Researcher: Which surface of the target, a bacterial anti-sigma factor antagonist, does this 94-residue minibinder cover?

The target sequence is: MTVETKENGNEITIKPVGRLDTTTAPQLEIQINAVLEKAEQLILDFEELEYLSSAGLRVLLSAHKAFMKKGSGKMLICHVNETIYEVFEVTGFLDILNIE

The starting binder is: NEEEEEEEELEEKLKKAIEKAKEIKRLKKEGKIEEAKEALEEFLKHVTEIRKGFLILAAAELGPKSERTQKLLSKFFKDEKEQRKKVLEKVLKQ

In silico complex, binder last:
């Protein structure tokens, strides 16, 4: 998995490429934590994400919690393909996470 | 440890459920309605179990009393109650 990061002012886009699984989830967590304090808007662009595991879902929940605790900023997930959307629907996380 | 083993079991169930969902969509496209119906029934057995597992995960990460955890709890109980209500209505009308 590779992780691309773009900054546009206080809007930060993180784009994971490939698979978000038990092996790769820590890479995404590190990148999210690295921008947590400065991000007013974090966009997780899932356009090139092929797979999302329970370990990846845990990282997303933890990141969501971190932005809620911080009290400023939002995490948004976008460009979710049909397979990843089904993961969010089956788990019930469409109602927990901010997904477009 | 026990958390890692439970997460691995949940991951395997999630994988199987997603594969079944893809199978249902494929079967519908191919016009194989009876096979799609059987696959749907099997999928529904997995969805309830998976949602319970991920509710526990959400409670662990967000806290059991968090607004988001409570929203998921409410949705889960509502769906189950409505499903039972539909079955009862069909039985009573016969």
């Amino acid at each position: 998995m590779t992780v691309e990061t773009k900054e546009n002012g206080n809007e930060i886009t993180i784009k994971p490429v490939g698979r978000l699984d038990t092996t790769t989830a820590p890479q995404l967590e590190i990148q999210i934590n690295a921008v947590l304090e400065k991000a007013e808007q974090l966009i997780l662009d899932f356009e090139e994400l092929e797979y999302l595991s329970s370990a990846g879902l845990r990282v997303l929940l933890s990141a969501h919690k971190a932005f809620m605790k911080k009290g400023s900023g939002k995490m948004l997930i976008c460009h979710v393909n049909e397979t990843i959307y089904e993961v969010f629907e089956v788990t019930g996380f469409l109602d927990i996470l901010n997904i477009e | 440890n026990e958390e890692e083993e439970e997460e691995e079991e949940l991951e395997e169930k999630l994988k199987k459920a997603i594969e079944k969902a893809k199978e249902i969509k494929r079967l519908k496209k191919e016009g194989k309605i009876e096979e799609a119906k059987e696959a749907l029934e099997e999928f529904l057995k997995h969805v309830t179990e998976i949602r319970k597992g991920f509710l526990i995960l959400a409670a662990a990460e967000l806290g059991p009393k968090s607004e988001r955890t409570q929203k998921l709890l409410s949705k889960f109980f509502k769906d189950e109650k409505e499903q039972r209500k539909k079955v009862l209505e069909k039985v009573l009308k016969q």

Modeller: A mostly helical face, where the target's hydrophobic Leu57, Leu61, Val87, Val90, Phe93 and Ile96 lie alongside its polar Ser54 and charged Arg58, Lys65 and Glu86. Every structure and binding effect here is computed rather than measured.

Researcher: How does the binder pair Glu11Lys and Arg68Tyr look for binding?

Modeller: Poor; predicted binding deteriorates, so the starting design stays. In helix 1, Glu11 hydrogen-bonds to target Tyr51 and Ser54, while Arg68 in helix 3 only grazes target His64 and Ile96. Losing those bonds may matter, but the mutant cannot be placed reliably.

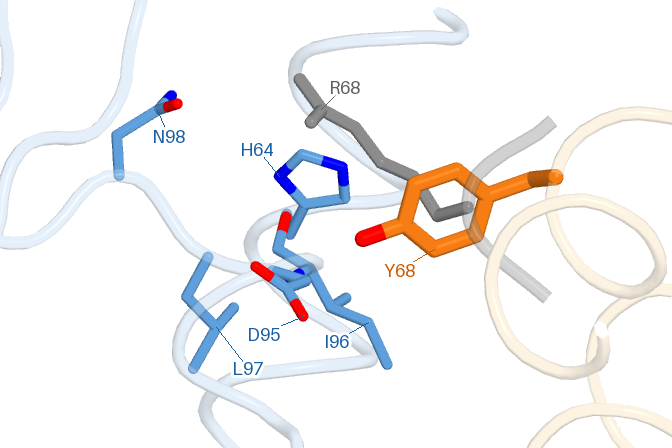
Arg68Tyr overlaid on the earlier pose, with the old side chain gray, the new one orange and target residues, including His64 and Ile96, blue. The close-ups each come from a single predicted structure, whose polar contacts are dashed; the text goes by what most predictions agree on, which may be fewer bonds.

Researcher: Should I prioritize Glu11Lys with Leu62His?

Modeller: No; computed binding falls sharply, and neither is kept. Besides changing Glu11, this puts a more polar residue where helix 2 rests against target Leu61 and Lys65. That could weaken a second part of the interface, though the new pose is uncertain.

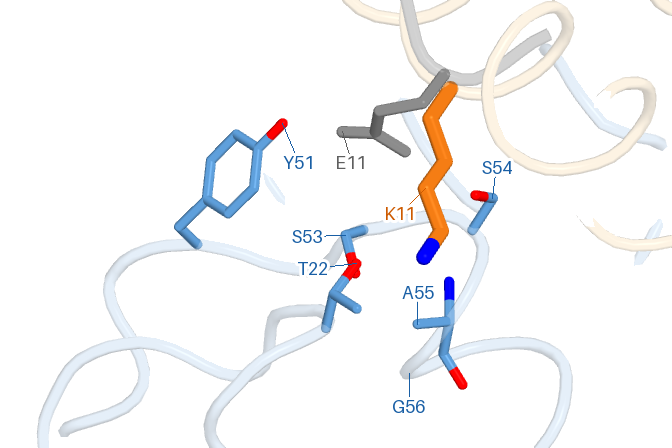
Glu11Lys overlaid on the earlier pose, near target Tyr51, Ser53 and Ser54.

Researcher: Should Glu11Tyr with Glu61Phe be considered a gain-of-binding design?

Modeller: No, it is predicted to lose heavily and is dropped. Glu61, in helix 2, forms a salt bridge with target Arg58, which phenylalanine cannot do. With two acids removed and no dependable pose, the blame cannot be divided.

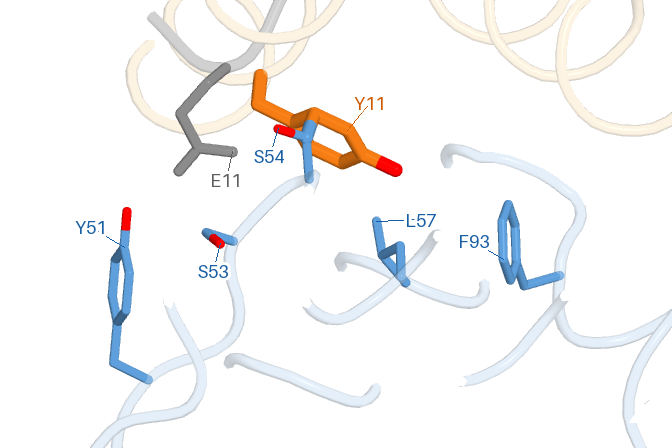
Glu11Tyr with target Tyr51, Ser53 and Ser54.

Researcher: If Ala21Ser were built, would it beat the starting design?

Modeller: Most likely, yes; predicted binding improves, making it the best design so far. Ala21 in helix 1 hardly reaches target Glu86, whereas serine lies against it and donates a hydrogen bond. That plausibly outweighs the lost contact between binder Ala58 and target Phe93.

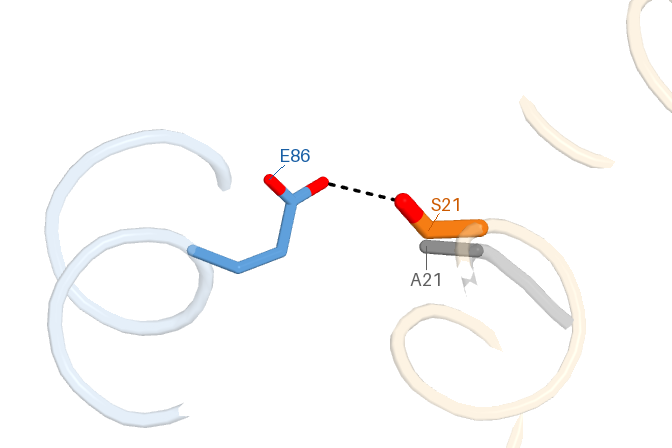
Ala21Ser beside target Glu86.

Researcher: Suppose someone added Glu11Asp and Ile18Met. Would that be an upgrade?

Modeller: Yes, a predicted upgrade, and both carry forward. The shorter Asp11 gives up target Tyr51 but keeps hydrogen bonds to target Ser54, which also gains one from the backbone of binder Glu7. Further along helix 1, Met18 covers target Glu86 and Val87 as isoleucine does. The shorter acid may fit more snugly, but neither mutation is isolated.

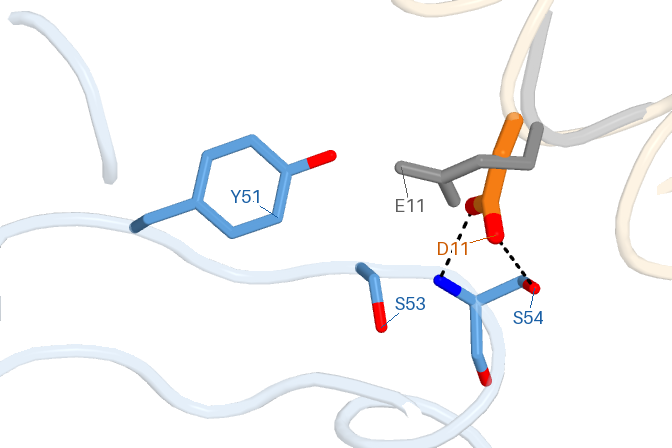
Glu11Asp with target Tyr51, Ser53 and Ser54.

Researcher: How does Ile50Phe look?

Modeller: Very poor; modelled binding deteriorates greatly, so isoleucine stays. This helix 2 position shifts its contact from target Val90 to Thr91. Binder Arg51 loses its hydrogen bonds to the target backbone at Glu89 and Val90, and binder Phe54 leaves Thr91. The ring seems to crowd its neighbours.

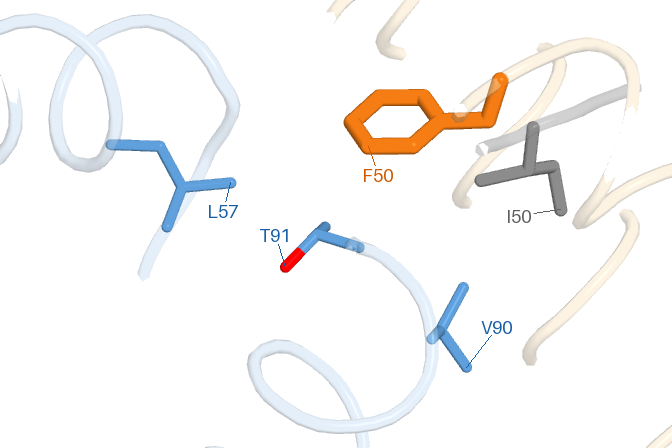
Ile50Phe with target Leu57, Val90 and Thr91.

Researcher: Does Glu7Ile with Leu62Phe deserve priority?

Modeller: Yes; predicted binding rises, and this becomes the best design so far. In helix 1, Ile7 trades a salt bridge with target Arg58 for packing against Ser54, Ala55 and Arg58. Phe62 keeps target Leu61 and Lys65 and adds His64 and Met68. Broader nonpolar contact probably helps, though the two arrive together.

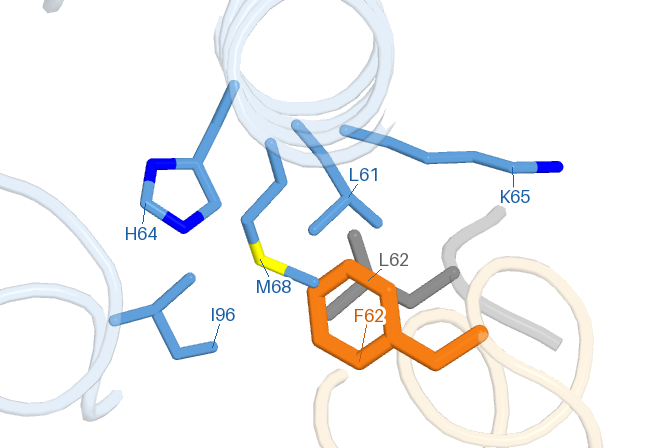
Leu62Phe with target Leu61, His64, Lys65 and Met68.

Researcher: Is Phe62Thr a gain-of-binding mutation?

Modeller: No, it loses binding in the prediction, so Phe62 remains. Threonine merely brushes target Lys65, and binder Glu61 loses its salt bridge to target Arg58. This single change suggests that the patch rewards a large hydrophobic side chain.

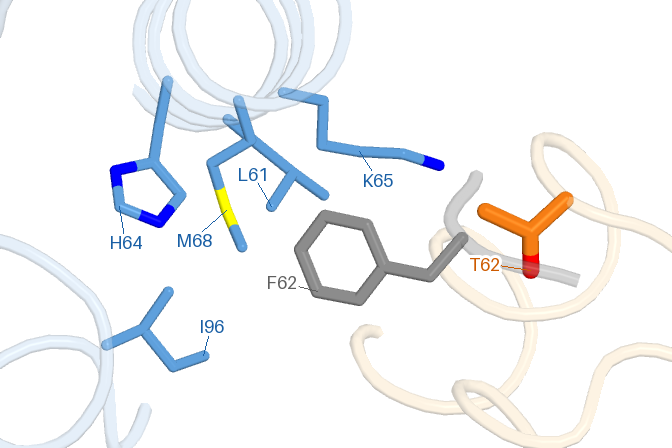
Phe62Thr with target Leu61, His64, Lys65 and Met68.

Researcher: Would Ala17Val with Gln83Asn beat the best design so far?

Modeller: Probably not; they are predicted to be about even, and neither mutation is kept. Val17 in helix 1 makes fuller contact with target Val90, while position 83 in helix 3 loses a faint touch on target Glu89. Binder Leu14 and Ile50 both leave target Thr91, perhaps cancelling any gain.

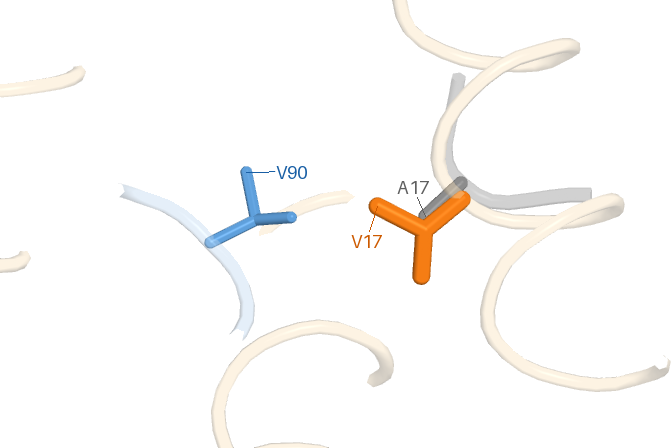
Ala17Val beside target Val90.

Researcher: Would swapping in Leu14Val be an upgrade?

Modeller: No, a large predicted downgrade, so leucine stays. From helix 1, Leu14 sits against target Val87 and Thr91, whereas valine only skims target Ser54 and Thr91. It is still hydrophobic, but apparently too short to fill the space.

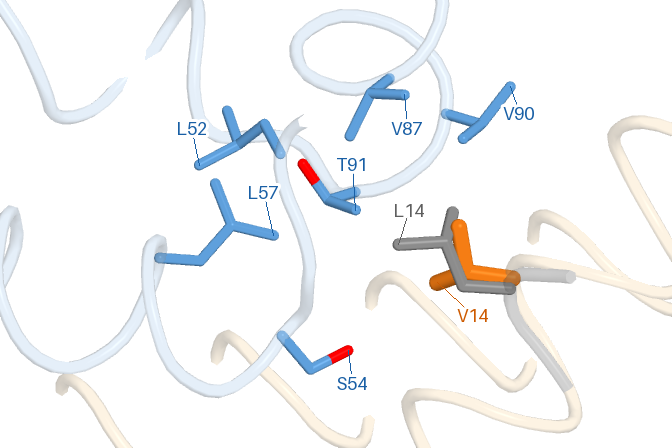
Leu14Val with target Ser54, Val87 and Thr91.

Researcher: How does Ile50Phe look on the current design?

Modeller: Very poor again; computed binding drops steeply, and it is discarded. The ring keeps target Thr91 but loses Val90, while binder Leu14 and Phe54 both lose contact with Thr91. Similar disruption in two backgrounds strengthens the case for crowding.

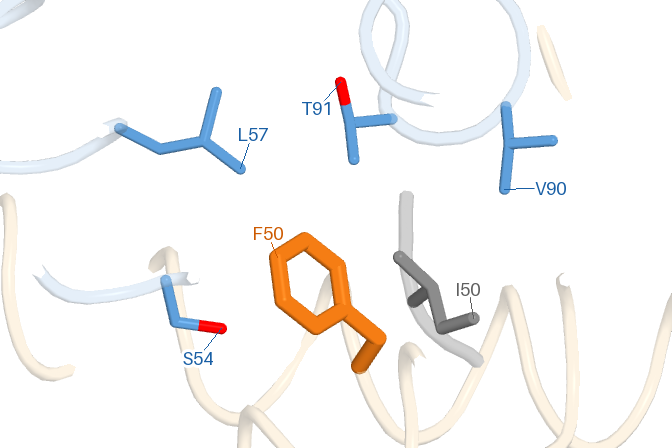
Ile50Phe with target Ser54, Leu57, Val90 and Thr91.

Researcher: Should I prioritize Leu14Met?

Modeller: No, keep leucine; expected binding falls a long way. Methionine leaves target Val87 and Thr91 for Ser53, Ser54 and Leu57. Since both a shorter side chain and a longer, flexible one fare badly, leucine's particular shape seems to matter.

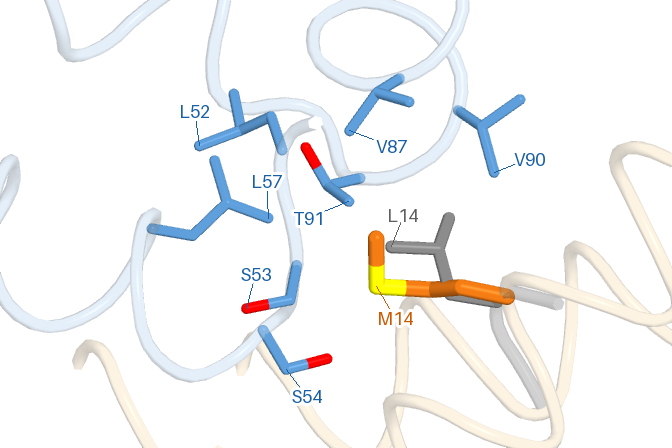
Leu14Met with target Ser53, Ser54, Leu57, Val87 and Thr91.

Researcher: Does Gln83Lys count as a gain-of-binding mutation?

Modeller: Yes, it gains predicted binding and is carried forward. Glutamine grazes target Glu89 and lysine has no lasting contact, so its own contacts don't explain the result. The benefit may be indirect: binder Arg51 now meets target Gly92, and binder Arg68 hydrogen-bonds to the backbone of target Asp95.

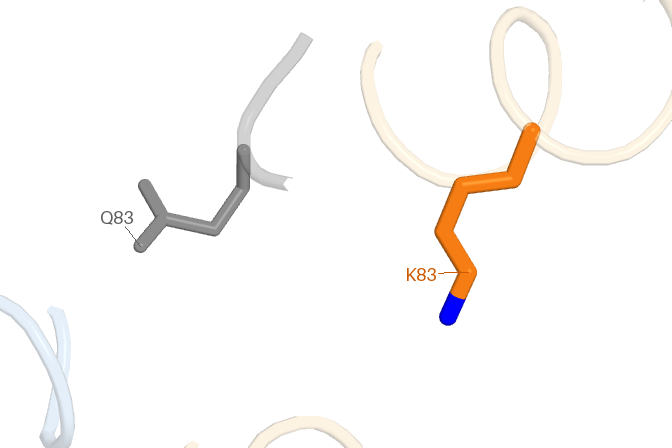
Gln83Lys with the old binder overlaid on the new pose and no target residue close enough to draw.

Researcher: If Glu2Met with Lys25Arg were built, would it beat that design?

Modeller: Probably not; it is predicted to fall short, and both are dropped. In helix 1, neither residue at position 2 engages the target steadily, and either base at 25 pairs with target Glu86. The cost may lie elsewhere, including a lost salt bridge between binder Glu3 and target Arg58.

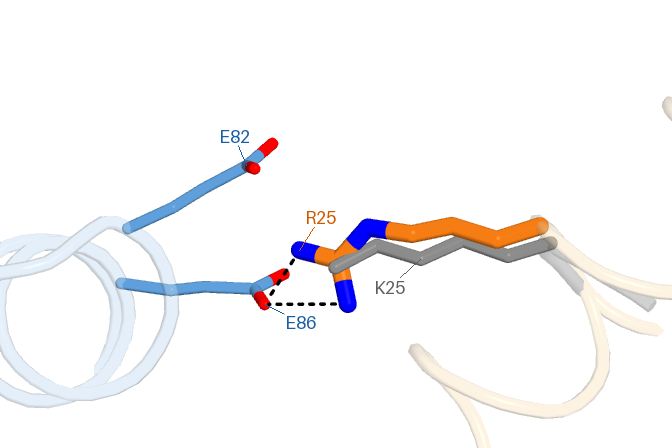
Lys25Arg with target Glu82 and Glu86.

Researcher: Suppose someone swapped in Ala58Arg and Phe62Glu. An upgrade?

Modeller: No, a modelled downgrade, and neither stays. In helix 2, the new arginine keeps target Leu61 and reaches Lys65 and Ile96, but glutamate gives up the ring's contacts with target His64, Lys65 and Ile96. That fits the Phe62Thr result, although the arginine could share the blame.

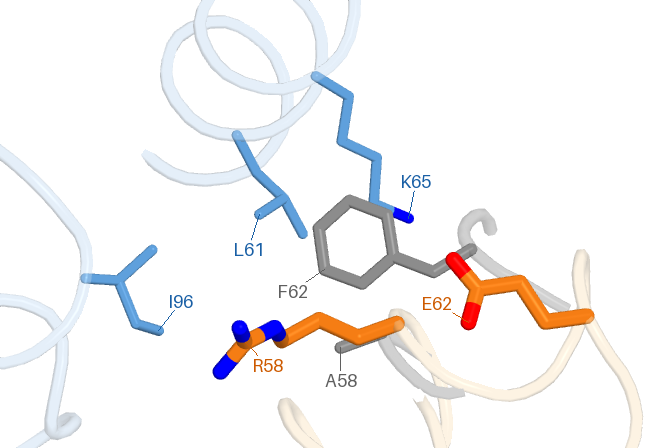
Phe62Glu and Ala58Arg near target Leu61, Lys65 and Ile96, with the old binder overlaid on the new pose.

Researcher: How does Phe54Asn with Phe62Leu look?

Modeller: Very poor; predicted binding deteriorates sharply, so both rings remain. Phe54, in helix 2, spans target Ser54, Leu57, Thr91 and Phe93. Asparagine hydrogen-bonds to the Thr91 backbone but packs only against Phe93, and Leu62 meets only target Met68. A new polar bond apparently cannot replace so much hydrophobic packing.

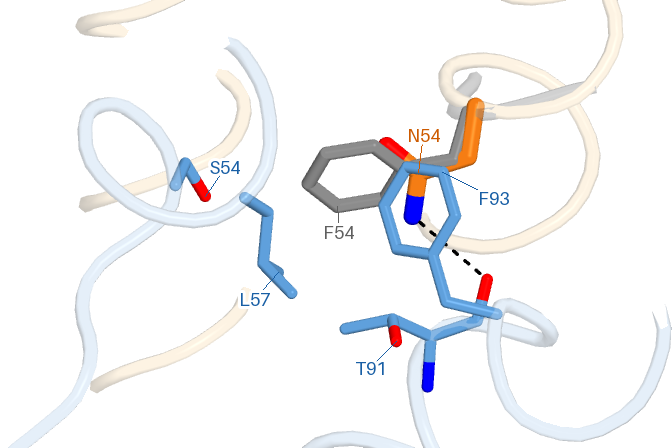
Phe54Asn with target Ser54, Leu57, Thr91 and Phe93.

Researcher: Should I prioritize His46Leu with Ile50Leu?

Modeller: Yes; computed binding rises, and both helix 2 mutations are kept. Position 46 has no stable target contact before or after, and Leu50 touches target Val90 and Thr91 more lightly than isoleucine. The contacts don't explain the gain; leucine's preference for helices is one possibility.

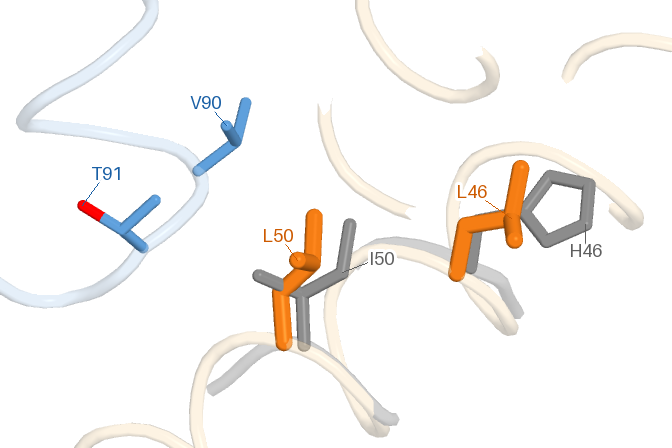
Ile50Leu and His46Leu with target Val90 and Thr91.

Researcher: Which design is best overall?

Modeller: That one, predicted to bind far better than the start. It carries Glu7Ile, Glu11Asp, Ile18Met, Ala21Ser, His46Leu, Ile50Leu, Leu62Phe and Gln83Lys.

Its sequence is: NEEEEEIEELDEKLKKAMEKSKEIKRLKKEGKIEEAKEALEEFLKLVTELRKGFLILAAAEFGPKSERTQKLLSKFFKDEKEKRKKVLEKVLKQ

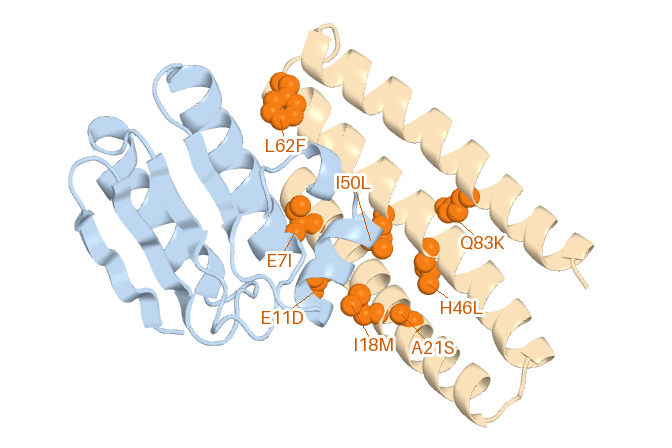
The final complex, with the target pale blue, the binder pale orange and side chains that differ from the start as orange spheres.

Researcher: What does this target want from a binder?

Modeller: The predictions favor hydrophobic side chains of well-matched size: leucine at binder position 14 against target Val87, phenylalanine at 54 over target Leu57, Thr91 and Phe93, and phenylalanine at 62 against target Leu61, His64, Lys65 and Ile96. Around these, they favor an acid at 11 for target Ser54 and serine at 21 for target Glu86. The best design also packs Ile7 and pairs Glu61 with target Arg58, and bonds Arg51 to the target backbone. Support at binder positions 7, 11, 54 and 61 comes only from paired mutations, so it is less certain.

On the binder, the predictions argue against valine or methionine at 14, phenylalanine at 50 and a small polar residue at 62, and more tentatively against lysine or tyrosine at 11 and asparagine at 54. They favor extra bulk only where it leaves the neighbouring hydrophobic contacts in place.